The starting design is a nanobody that lays its CDR3 loop along an exposed strand of an archaeal lipoate–protein ligase, with CDR2 helping from the side. All structures and binding effects described here are inferred by computation, and none has been observed in an experiment.

Target sequence: MVERMEIVKRIPGGKTLKVEVELEKGIIKKVVFSGDFFAYPPEVFEELEESLRYTRIEEIEEKIRKYHGKIALLGLSLEDIISTLKELLELS

Starting nanobody: QVQLQESGGGLVQPGGSLRLSCAASGLISDDYTMGWFRQAPGKEREFVAMINLFIGRTDYADSVKGRFTISRDNGKNTVYLQMDSLKPEDTAVYYCAAFRDADVISNNPNRYDSWGQGTQVTVSS

Residues are numbered sequentially along each chain, without an antibody numbering scheme. In CDR3, Asp103, Ile105 and Asn107 pair backbone to backbone with the target's Val8, Glu6 and Arg4. The nanobody's Val104 lies against target Ile7 and Leu88, where the strand meets a helix. Its Arg57, in CDR2, forms a salt bridge with Glu6, and its Arg111 forms one with Glu90, just past the helix. Every mutation below is made in the nanobody.

The first candidate, V104R, replaces the valine resting on the target's Ile7 and Leu88. It is predicted to impair binding. The arginine keeps both contacts and reaches Glu90 and the backbone of Glu87, but the nanobody's Asp103 loses its salt bridge to Lys9. A compact, nonpolar side chain probably suits this greasy spot better.

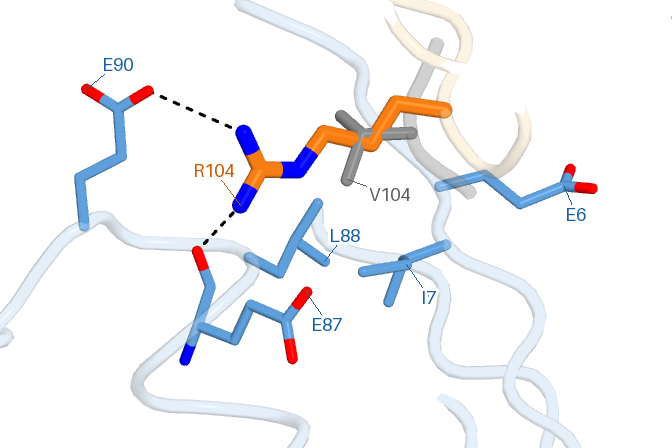
V104R near target Ile7, Glu87, Leu88 and Glu90, with the old side chain in gray, the new one in orange and the target's residues in blue. In every panel, a dashed line is a polar contact in that particular model; the text counts only contacts that most of the models share.

R57Y/I105R changes both residues that touch the target's Glu6, one through a salt bridge and the other through backbone pairing and packing. The pair is predicted to destabilize the complex severely, and the nanobody has no reliable placement. Either mutation could be responsible.

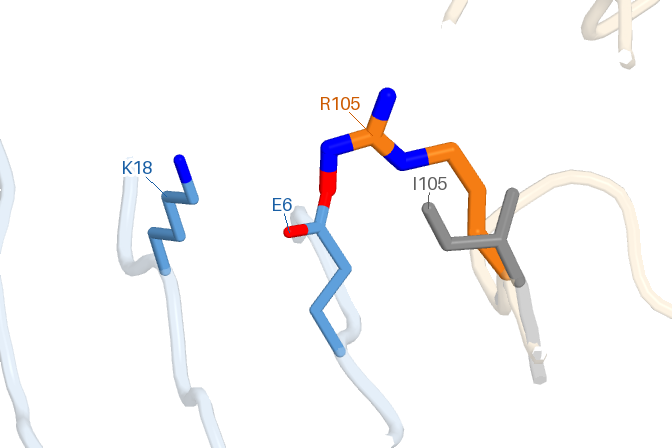
I105R with target Glu6 and Lys18.

I105T/S106G/N107R rewrites the stretch of CDR3 that pairs with the target's Glu6 and Arg4, including a serine that only grazes Arg4 and Met5. Predicted binding is greatly impaired, with no clear docking arrangement. Glycine may loosen the loop, and arginine may be repelled by Arg4, but the effects cannot be separated.

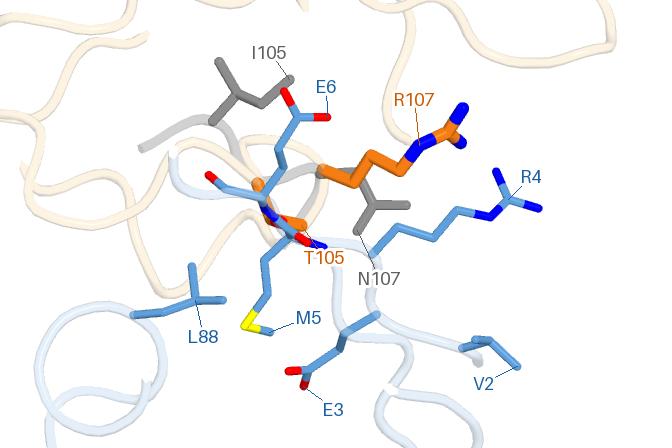
N107R and I105T, overlaid on the earlier design's pose, along target Val2 to Glu6.

I105F alone puts an aromatic ring in place of the isoleucine lying against target Glu6. This is predicted to destabilize the complex sharply, leaving its geometry uncertain. Both residues are hydrophobic, so size or shape is the likely problem.

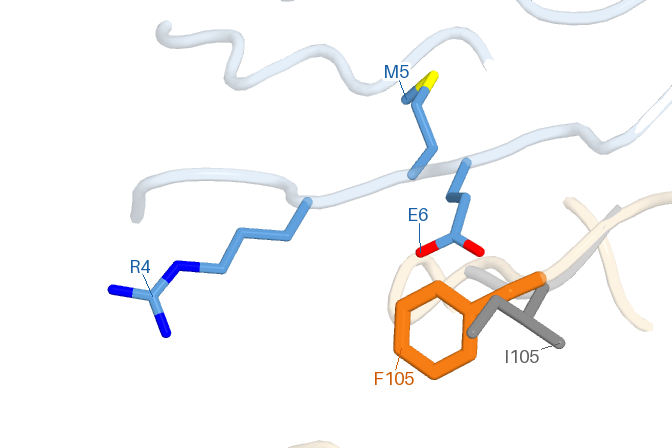
I105F beside target Arg4, Met5 and Glu6.

N107K replaces the asparagine that packs against the target's Arg4 and hydrogen-bonds to its backbone. The mutation is predicted to impair binding heavily, and no dependable pose emerges. A long, positive side chain is plausibly a poor neighbor for Arg4.

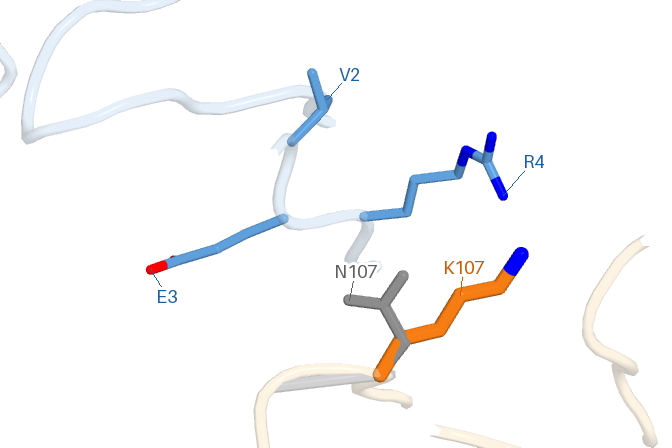
N107K, overlaid on the earlier design's pose, with target Val2, Glu3 and Arg4.

D101H/D103Y/I105L removes two aspartates near the target's Glu87, of which Asp103 also bridges to Lys9, and swaps the isoleucine at Glu6 for its isomer. The combination is predicted to improve binding and becomes the best design so far. His101 hydrogen-bonds to Glu87 and packs against it. Tyr103 gives up the salt bridge but lies against Ile7 and Lys9, still paired with Val8, while Leu105 keeps the isoleucine's contacts. Relief of repulsion from Glu87 is a reasonable explanation, though no single mutation can claim the gain.

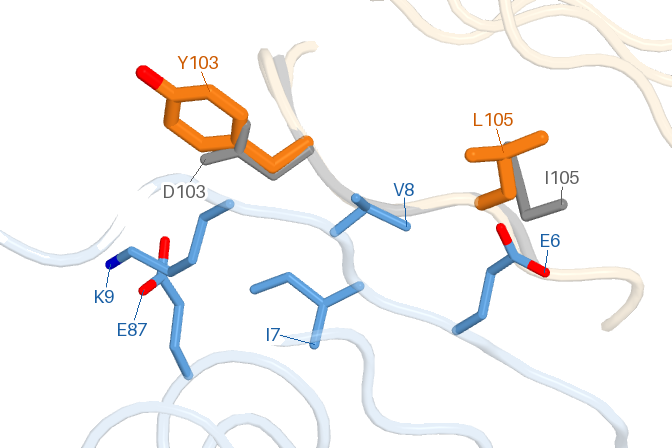
D103Y and I105L with target Glu6 to Lys9 and Glu87.

On this new background, R57S/N107R removes the arginine touching the target's Glu6 and Val8 and replaces the asparagine at Arg4. A large loss of stability is predicted, with no settled binding mode. The result fits the earlier trouble with positive charge at 107, although losing the Glu6 salt bridge could matter too.

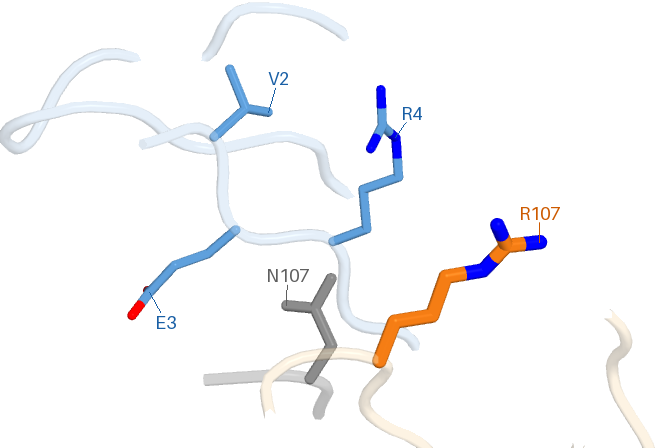
N107R near target Val2, Glu3 and Arg4.

A102P/N107S changes an alanine with no lasting target contact and, again, the asparagine paired with Arg4. It is predicted to stabilize the complex, so both mutations carry forward. Ser107 preserves the hydrogen bonds to Arg4's backbone. That target arginine now also forms a salt bridge with the nanobody's Asp59 and a hydrogen bond with the backbone of Tyr60, though it comes near the positive Lys65. The smaller serine may give Arg4 room, while Pro102, still away from the target, may stiffen the loop.

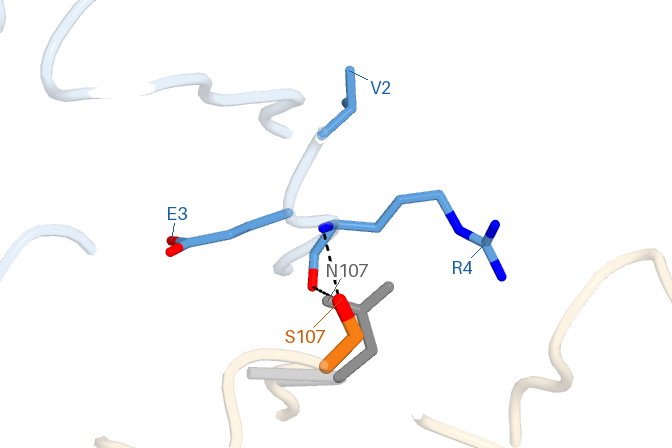
N107S beside target Val2, Glu3 and Arg4.

L105A trims the leucine whose backbone pairs with target Glu6. Binding is predicted to be badly impaired, and the pose becomes unreliable. The contacts do not explain this, since alanine can make the same backbone bonds. Perhaps the larger side chain supports the loop's shape.

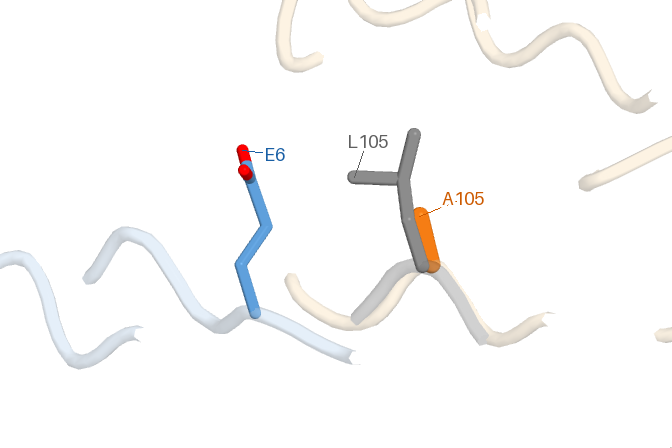
L105A opposite target Glu6.

R57K keeps the charge of the arginine that bridges to the target's Glu6 and sits near Lys18. It is predicted to destabilize the complex. Lysine still forms the salt bridge, packs against Glu6 and remains near Lys18, so the contacts show no obvious cause. Arginine's broad, flat tip may simply engage the glutamate better.

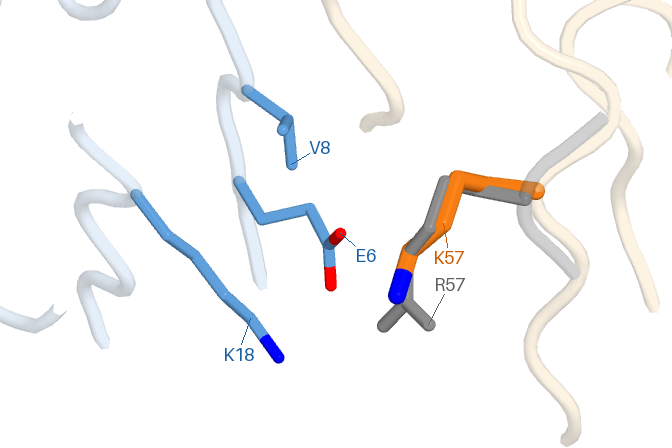
R57K with target Glu6, Val8 and Lys18.

L105A/S106N/R111Y alters the leucine paired with target Glu6, the serine skimming Arg4 and Met5, and the arginine bridging to Glu90. The set is predicted to impair binding severely and yields no trustworthy arrangement. L105A did that alone, so little can be learned about the other two.

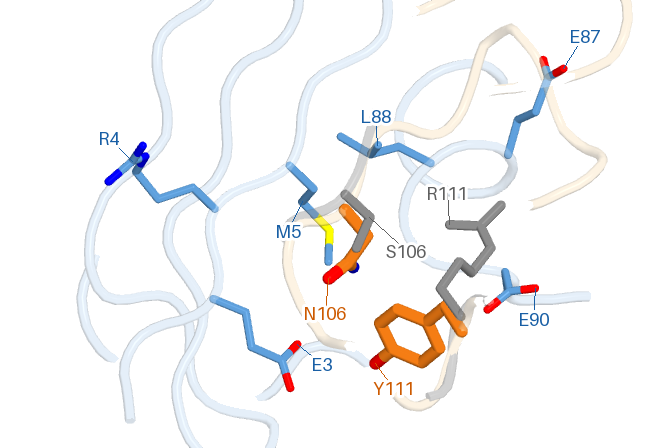
R111Y and S106N, overlaid on the earlier design's pose, near target Arg4, Met5, Leu88 and Glu90.

S106M lengthens that serine, which has only a faint touch on the target's Arg4 and Met5. Predicted binding is essentially unchanged, and the serine stays. Methionine packs against Met5, Leu91 and Ser92, but the nanobody's His101 lets go of Glu87 and Arg111 loses its packing on Glu90. The gains and losses appear to cancel.

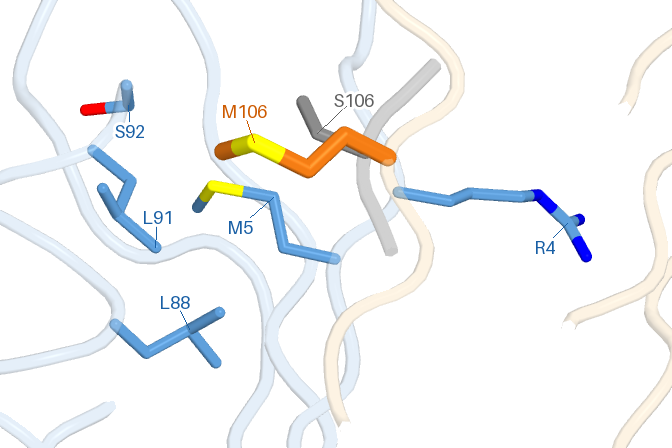
S106M among target Met5, Leu88, Leu91 and Ser92.

S106K gives the same lightly engaged position a long side chain with a positive tip. This is predicted to improve binding, making it the best design so far. The lysine's hydrocarbon stem lies against the target's Met5 and Leu88, and the residue also hydrogen-bonds to Leu88's backbone and forms a salt bridge with Glu90. Since methionine brought no net gain, these polar interactions probably make the difference.

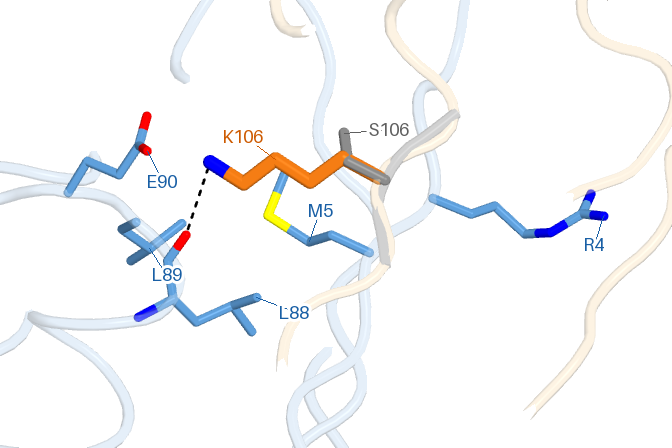
S106K with target Met5, Leu88 and Glu90.

Y103P/S107D changes both ends of the paired stretch: the tyrosine contacting target Ile7, Val8 and Lys9, and the serine bonded to Arg4. The complex is predicted to be strongly destabilized, with no well-defined pose. Proline has no backbone NH to offer a neighboring strand, which makes it a natural suspect, but aspartate's part is unresolved.

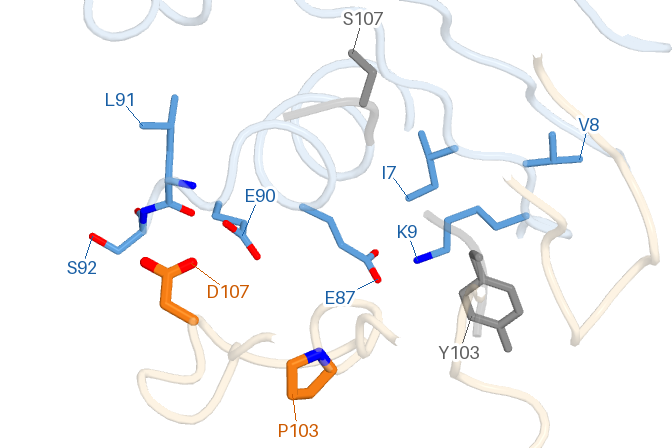
Y103P and S107D, overlaid on the earlier design's pose, with target Ile7, Val8, Lys9 and Glu87 among the residues shown.

R111K shortens the arginine that packs against the target's Glu90 and forms a salt bridge with it. Though conservative, it is predicted to impair binding greatly. Lys111 bonds only to Glu90's backbone, and the nanobody's Lys106 loses its hold on both Leu88 and Glu90. New packing against target Leu91 does not compensate. Arg111 may hold the end of the target in a position that Lys106 also depends on.

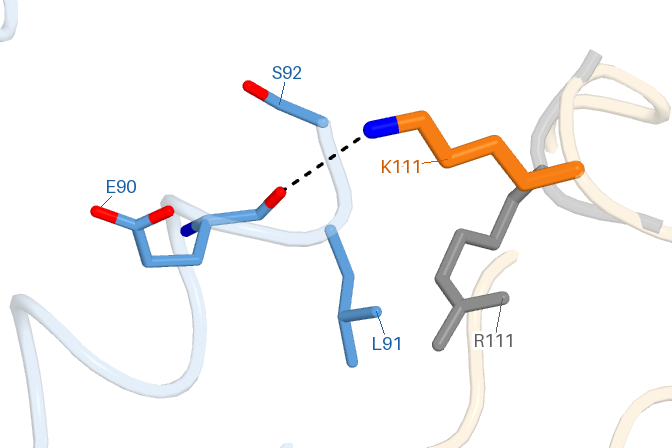
R111K beside target Glu90, Leu91 and Ser92.

R57T/Y103F replaces the arginine at the target's Glu6 and Val8 and removes the hydroxyl from the tyrosine against Ile7 and Lys9. It is predicted to destabilize the complex substantially. Thr57 scarcely reaches Glu6, Phe103 keeps Ile7 and Val8 but loses Lys9, and the nanobody's Lys106 slips off Leu88. The missing salt bridge is a likely contributor, though neither mutation is tested alone.

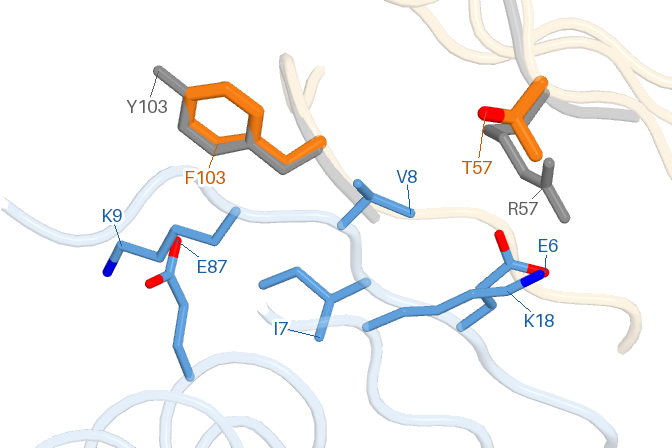
Y103F and R57T with target Glu6 to Lys9, Lys18 and Glu87.

The best design overall carries D101H/A102P/D103Y/I105L/S106K/N107S. It is predicted to bind far better than the starting nanobody, and its interface is modelled with confidence.

Final nanobody: QVQLQESGGGLVQPGGSLRLSCAASGLISDDYTMGWFRQAPGKEREFVAMINLFIGRTDYADSVKGRFTISRDNGKNTVYLQMDSLKPEDTAVYYCAAFRHPYVLKSNPNRYDSWGQGTQVTVSS

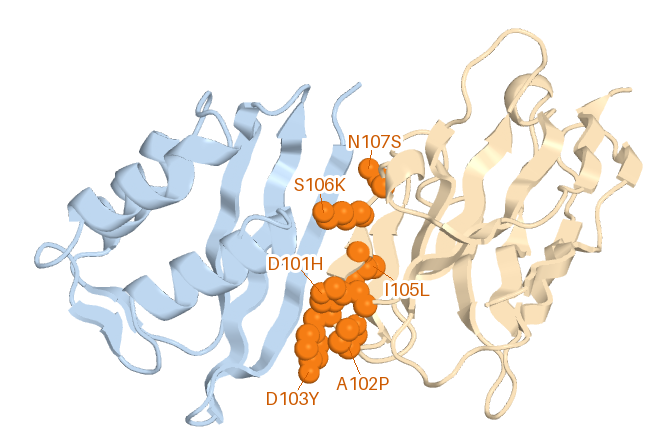
The whole final complex, with the target in pale blue, the nanobody in pale orange and the side chains that differ from the start as orange spheres.

Against this target, the predictions favor a CDR3 whose positions 103, 105 and 107 pair with the backbone of Val8, Glu6 and Arg4. Along that stretch, they favor compact valine at 104 against the target's Ile7 and Leu88, a medium aliphatic residue such as leucine or isoleucine at 105, and a small, neutral, polar residue at 107. Histidine at 101 and tyrosine at 103, introduced together with Leu105, appear to suit the surroundings of Glu87 better than aspartates do.

The target's acidic residues call for well-placed positive partners: arginine at 57 for Glu6, and lysine at 106 with arginine at 111 for Glu90. Its Arg4, in turn, is met by the nanobody's Asp59 and Asp62. The predictions argue against exchanging either of those nanobody arginines for lysine, placing arginine at 104 or positive charge at 107, and making 105 either tiny or aromatic. Proline is accommodated at 102, outside the paired stretch, but looks risky within it.